User: Which surface does this minibinder cover on the PqqD family protein from Streptomyces cacaoi?

Target: MPVPSTHLYWARCPGGIAVLDPKADRWYQFDGRGAVIWEALAAQGTTDGLAEEFARQDGSDTAAGQQDAITAFITALSDTGLICEAPRRRGGTRRAR

Starting binder: MFKIKELSKEEGAKLFIMALFEYYVKKYGLTSPEEREEAFEKAKEEVERKFGVKVDFSFEYLQ

Structure prediction before any mutation:
């Protein structure tokens, strides 16, 4: 369940999504379907349904190629440090007061 | 194939300035050149201050 890393700044802008990683002092842009994927992760924590939607837009009966492309992009985002797994709570055993 | 494009600091800051400027134009219904220029300068100043950058970017490049 990957989500955008919490230290980033990002905004919707002309041409897609702009991102600043202020720790690395690096700036990025995604456009087109990359921007759609990013916003799905940011808003919903999932890309479920996107491969099927992209395939429909292309007139394809199958989403497998689109799913592979989405998976590759998510891997690239992770390798770049732009997403991380949402923290999993330990099964509620930690004592908090 | 979906790609991550790395930007220079200047390229990235300009995009953030444009995003904030367009947000102001839409939010306040700005139509006159004077209002839009003022909103642009405010957006630029805010982005430059927030991110610690200086950008050679002026309103005339939008016209």

Reply: It covers a hydrophobic patch on the target's helices, a strand edge and the adjoining sheet face. All structures and outcomes here come from computation, not measurement. Replaced residues are always the binder's, and their contact partners the target's.

User: The first mutant has leucine in place of Phe2, serine of Lys3, glutamine of Glu10 and alanine of Glu22. Phe2, in the opening loop, lies against Arg33, Ile37, Phe54, Ala69, Ile70 and Phe73; the others make little contact. Any binding penalty?

Reply: Yes, a predicted penalty. Leucine misses Ile37, Phe54 and Ile70, but with four replacements that need not be the cause.

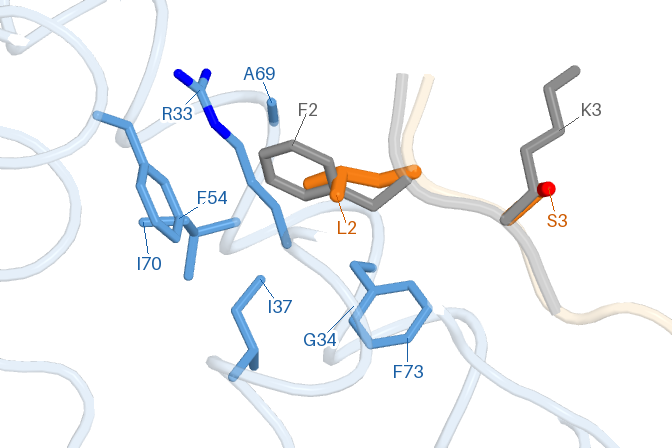
Leucine in place of Phe2 and serine of Lys3 near target Ile37 and Phe73, with old side chains gray, new ones orange and target residues blue. These views use one predicted model apiece and draw its polar contacts as dashes; the text goes by what most predictions agree on, which may be fewer bonds.

User: Loop residue Leu7 touches Trp27, Tyr28 and Gln29, while Gly12 grazes Trp27. Would tyrosine in place of Leu7 and alanine of Gly12 be preferred over the start?

Reply: No, the start is predicted to bind far better. No reliable pose emerges, so crowding near target Trp27 is only a guess.

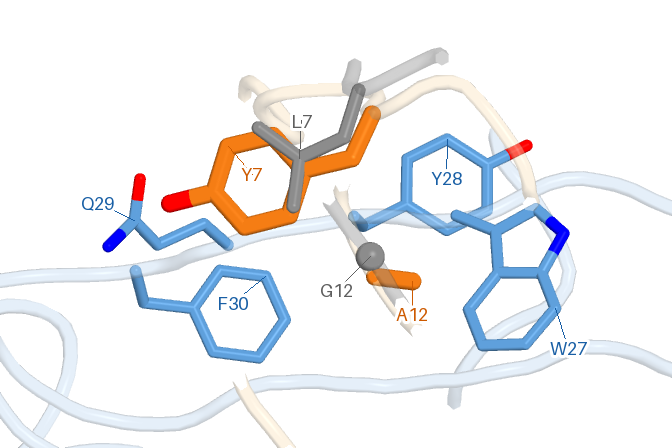
Tyrosine in place of Leu7 and alanine of Gly12, overlaid on the earlier pose by target Trp27.

User: Should I prioritize tryptophan in place of Phe2 on the helical patch, with tyrosine in place of Lys9, which touches Trp27?

Reply: No, predicted binding falls sharply. Both positions keep their partners, and binder Phe16 merely loses Ala11, so the contacts hardly explain it.

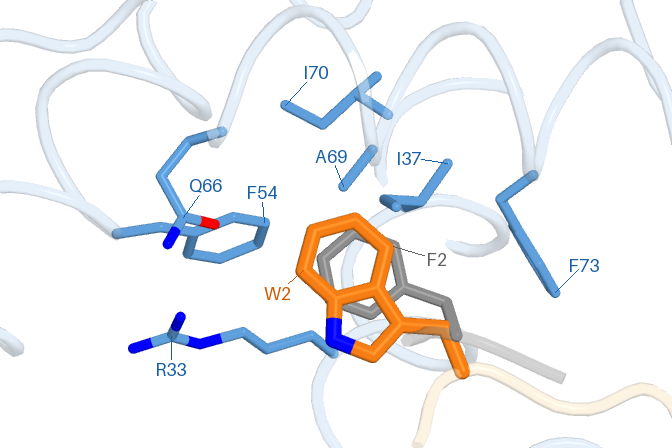
Tryptophan in place of Phe2 near target Phe54 and Phe73.

User: Good or bad for binding: histidine in place of Phe2 and glycine of Phe51, a second-helix residue covering Tyr9, Leu20 and Trp27?

Reply: Bad, as modelled. Histidine keeps only Arg33, Ala69 and Phe73, and glycine scarcely reaches the sheet. Lost hydrophobic packing probably outweighs contacts gained elsewhere.

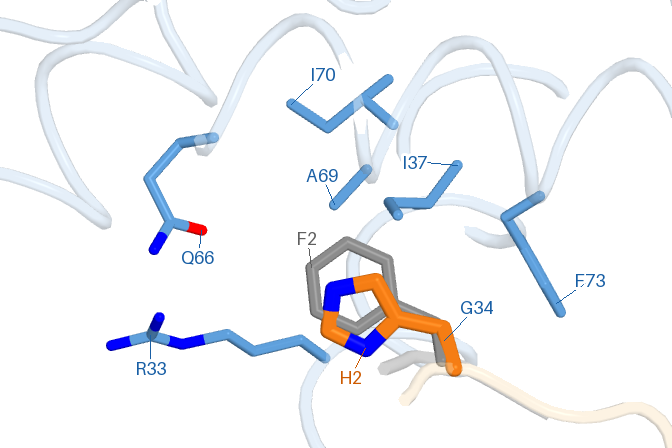
Histidine in place of Phe2 near target Arg33 and Phe73.

User: Loop residue Glu6 salt-bridges Arg26 and touches Tyr28; Lys50 meets Tyr9. What is your estimate for tyrosine in place of Phe2, lysine of Glu6, isoleucine of Leu7 and leucine of Lys50?

Reply: Binding weakens, by this estimate. Tyrosine hydrogen-bonds to Gln66 but leaves Phe54 and Ile70, and lysine loses the bridge and Tyr28. The other two keep their partners. Thinner packing may contribute.

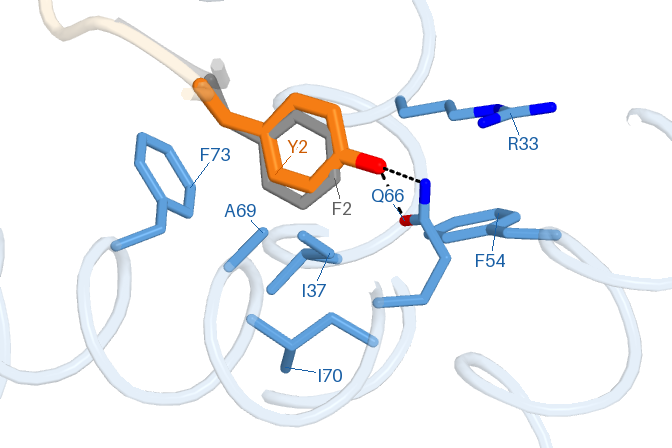
Tyrosine in place of Phe2 near target Gln66 and Phe73.

User: Loop residue Ile4 nestles among Tyr28, Phe30, Phe73, Ala76 and Leu77. With valine in place of Ile4, tryptophan of Phe2, phenylalanine of Leu7 and tyrosine of Phe51, would the binder hold more firmly?

Reply: No, far less firmly in the prediction. The pose is uncertain; reshaping four hydrophobic contacts together may spoil the fit.

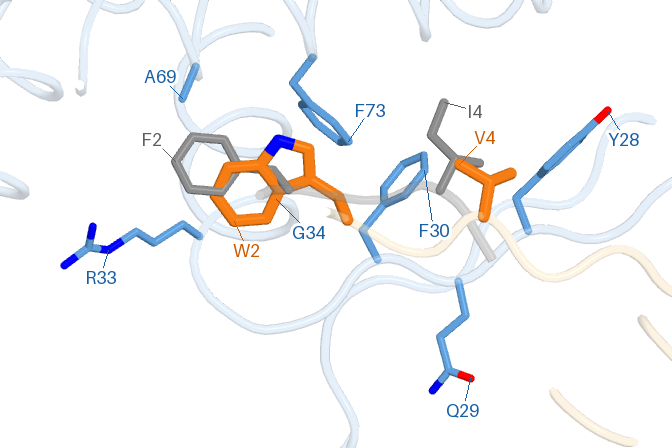
Tryptophan in place of Phe2 and valine of Ile4 near target Phe30 and Phe73.

User: Any penalty from arginine in place of the salt-bridging Glu6 and threonine of the sheet-covering Phe51?

Reply: Yes, computed binding drops. Arginine rests against Arg26 and Tyr28 without the bridge. Threonine misses Tyr9, and the binder's first helix sheds contacts, suggesting a looser hold on the sheet.

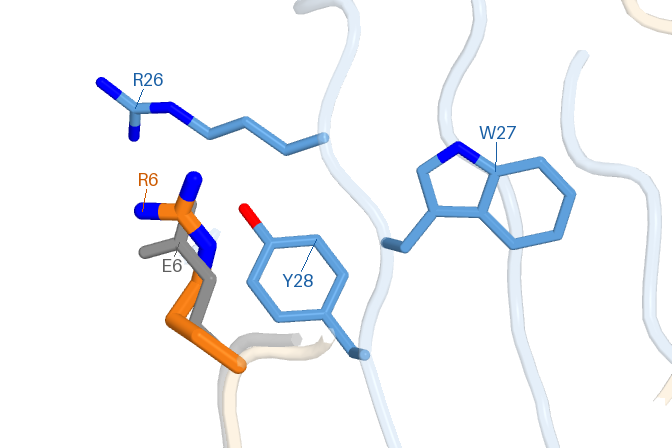
Arginine in place of Glu6 near target Arg26 and Tyr28.

User: In that helix, Leu15 touches Cys13, Ala18 and Gln29, while Phe16 spans Tyr9, Trp10, Ala11, Ala18, Val19, Leu20 and Trp27. Would asparagine in place of Leu15 and leucine of Phe16 be preferred?

Reply: No, the start is expected to bind far better. Asparagine hydrogen-bonds to Gln29, but leucine reaches only Leu20 and Trp27, probably underfilling the ring's broad site.

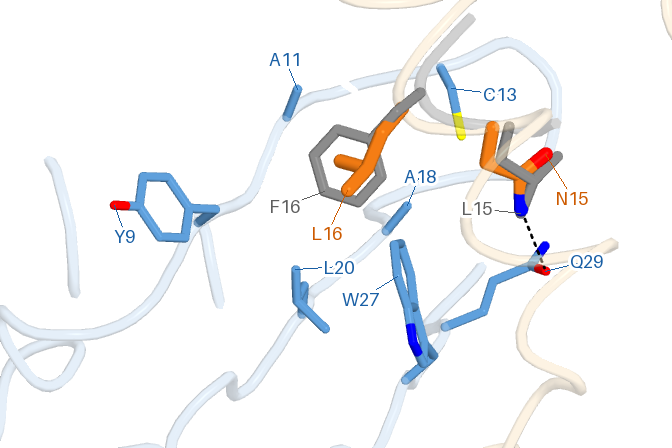
Leucine in place of Phe16 and asparagine of Leu15 near target Trp27 and Gln29.

User: Should I prioritize aspartate in place of Glu6, beside Arg26, and tyrosine of Lys50, beside Tyr9?

Reply: No, predicted binding falls steeply. The salt bridge survives and tyrosine adds a hydrogen bond to Tyr9. Binder Leu15 loses Gln29, but the contacts leave so large a drop unexplained.

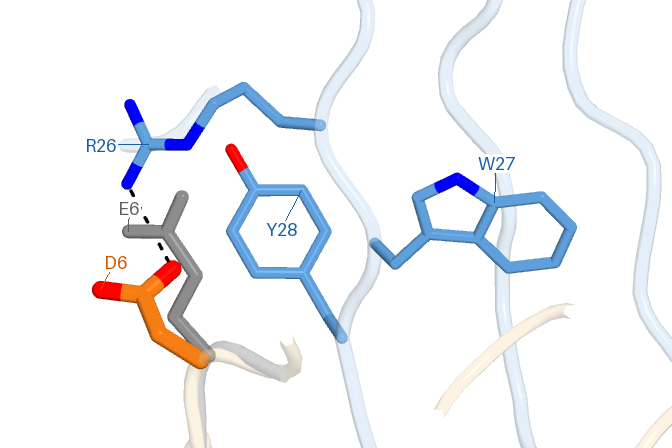
Aspartate in place of Glu6 near target Arg26.

User: Good or bad: leucine in place of Phe2, threonine of Ser8, arginine of Lys14 and alanine of Glu38? Only Phe2 makes substantial contact.

Reply: Neither; predicted binding is about level. Leucine again misses Ile37, Phe54 and Ile70, so the ring appears dispensable in some combinations.

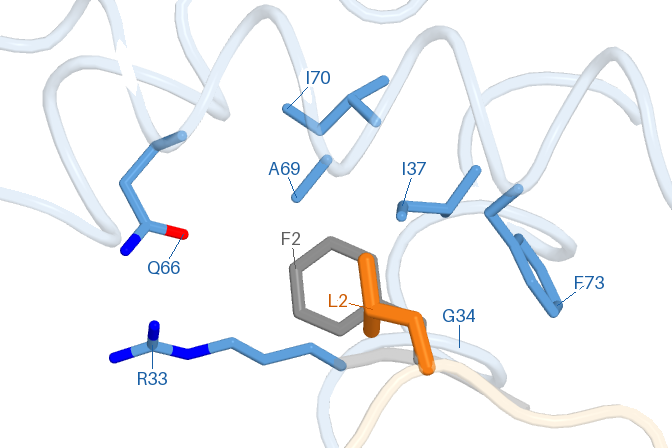
Leucine in place of Phe2 near target Ala69 and Phe73.

User: Does asparagine in place of Leu15, beside Cys13, with proline in place of Lys50, beside Tyr9, strengthen, weaken or preserve binding?

Reply: It weakens it, by this estimate. Asparagine hydrogen-bonds to Gln29 but loses Ala18. Proline leaves Tyr9 and, lacking a backbone NH, may disturb the second helix.

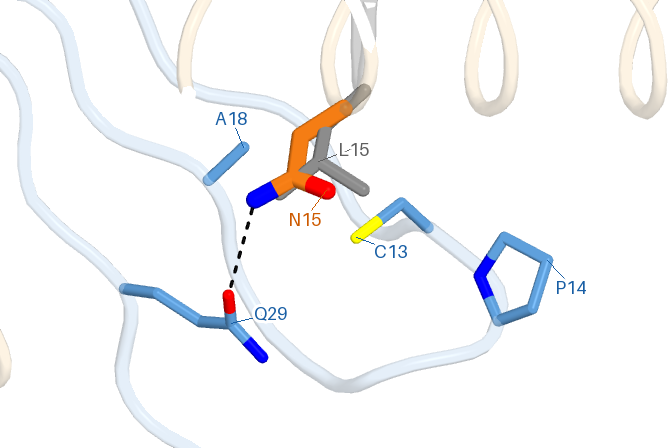
Asparagine in place of Leu15 near target Cys13 and Gln29.

User: Would the hold be firmer with arginine in place of Glu6, the partner of Arg26, and alanine of the binder's Leu20, which has no lasting contact?

Reply: Yes, it is modelled as firmer, and this becomes the best design so far. Arginine lies against Arg26 and Tyr28 despite the like charge, perhaps by stacking its flat tip. Alanine makes no lasting contact, and neither replacement is isolated. The earlier arginine mutant may therefore suffer from losing Phe51.

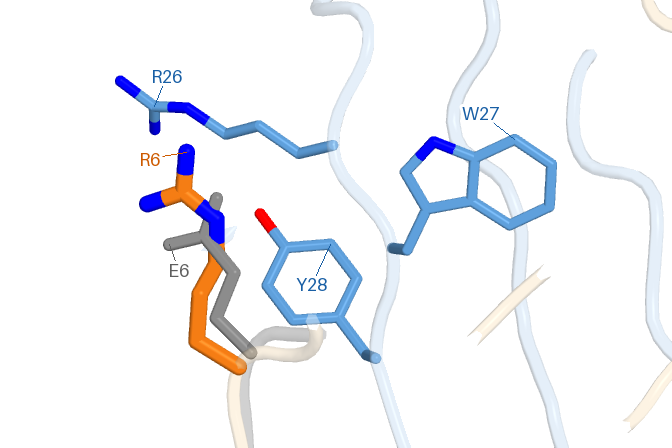
Arginine in place of Glu6 beside target Arg26, Trp27 and Tyr28.

User: On that design, any penalty from glutamine in place of Met1, proline of Ala13, and tyrosine of both Phe16 and Lys50? The first two graze Ala69 and Trp27 respectively; the others sit on the sheet.

Reply: Yes, a large predicted one. Binder Tyr16 keeps Tyr9 and Trp27 and reaches Ala96, but abandons the rest of its site. Its hydroxyl may suit that nonpolar surface poorly, and proline may distort the first helix.

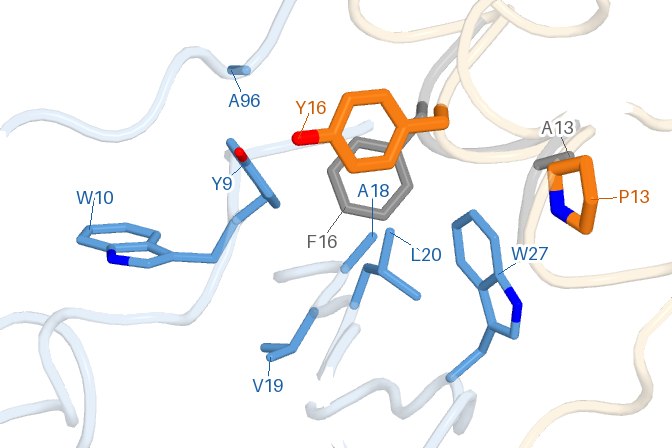
Tyrosine in place of Phe16 and proline of Ala13 near target Tyr9 and Trp27.

User: Would leucine in place of Phe2, isoleucine of Lys9, and methionine of both Gly12 and Leu15 be preferred? These face the helical patch, Trp27 and the Cys13 region.

Reply: No, the best design so far is predicted to bind far better. The mutant has no dependable pose. Possibly position 12 lacks room for a side chain.

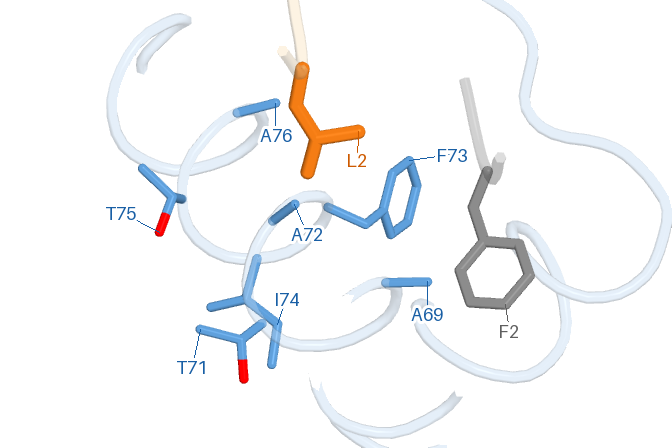
Leucine in place of Phe2, overlaid on the earlier pose by target Ala69 and Phe73.

User: Lys5 pairs its backbone with Gln29. Should I prioritize arginine in place of Lys5 and leucine of the sheet-covering Phe51?

Reply: No, computed binding falls greatly. Arginine adds a hydrogen bond to Gln29, but leucine keeps only Trp27 and the first helix loses contacts. Reduced sheet coverage is the likely cost.

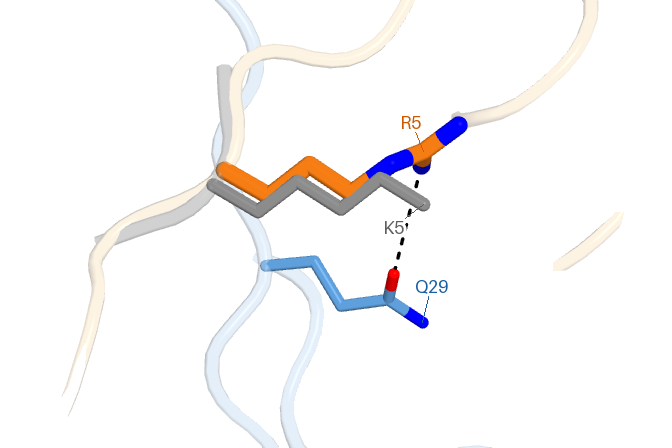
Arginine in place of Lys5 near target Gln29.

User: Good or bad: alanine in place of Lys3, arginine of Lys9, leucine of Met18 and glycine of Ala19? Lys3 only brushes the target; the others touch Trp27, Pro14 and Cys13 respectively.

Reply: Good, in the prediction, and all four are kept. Arginine retains Trp27 and leucine Pro14, while alanine and glycine make only glancing contact. The contacts do not explain the gain.

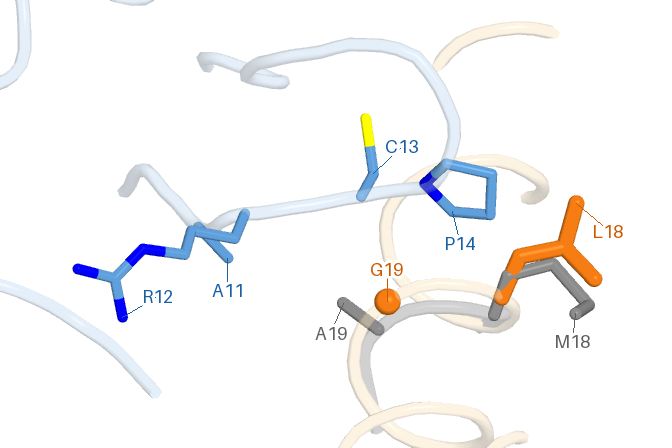
Glycine in place of Ala19 and leucine of Met18 near target Cys13 and Pro14.

User: Which design is best overall?

Reply: That last mutant, carrying Ala3, Arg6, Arg9, Leu18, Gly19 and Ala20. Its interface is confidently modelled, and it is predicted to bind better than the start.

Final binder: MFAIKRLSREEGAKLFILGAFEYYVKKYGLTSPEEREEAFEKAKEEVERKFGVKVDFSFEYLQ

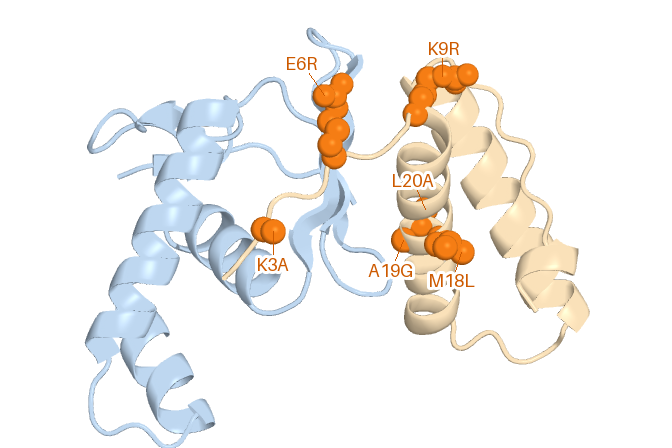
The final complex, with the target pale blue, the binder pale orange and side chains that differ from the start as orange spheres.

User: What does this target want from a binder?

Reply: The predictions favor hydrophobic coverage of both helices and sheet. Binder Phe2 and Ile4 fill the helical patch, though leucine at position 2 is tolerated in one combination. Binder Lys5 and Leu7 pair backbones with target Gln29 and Trp27. On the sheet, they favor nonpolar Leu15 and the rings of Phe16 and Phe51. Position 6 needs no salt bridge: arginine does well there alongside binder Ala20.

They disfavor mutants with tryptophan or polar rings at binder position 2, aromatics at 7, side chains at 12, smaller residues at 16 or 51, or proline in the helices, although each comes with other replacements. In these predictions, added hydrogen bonds do not rescue mutants that lose packing.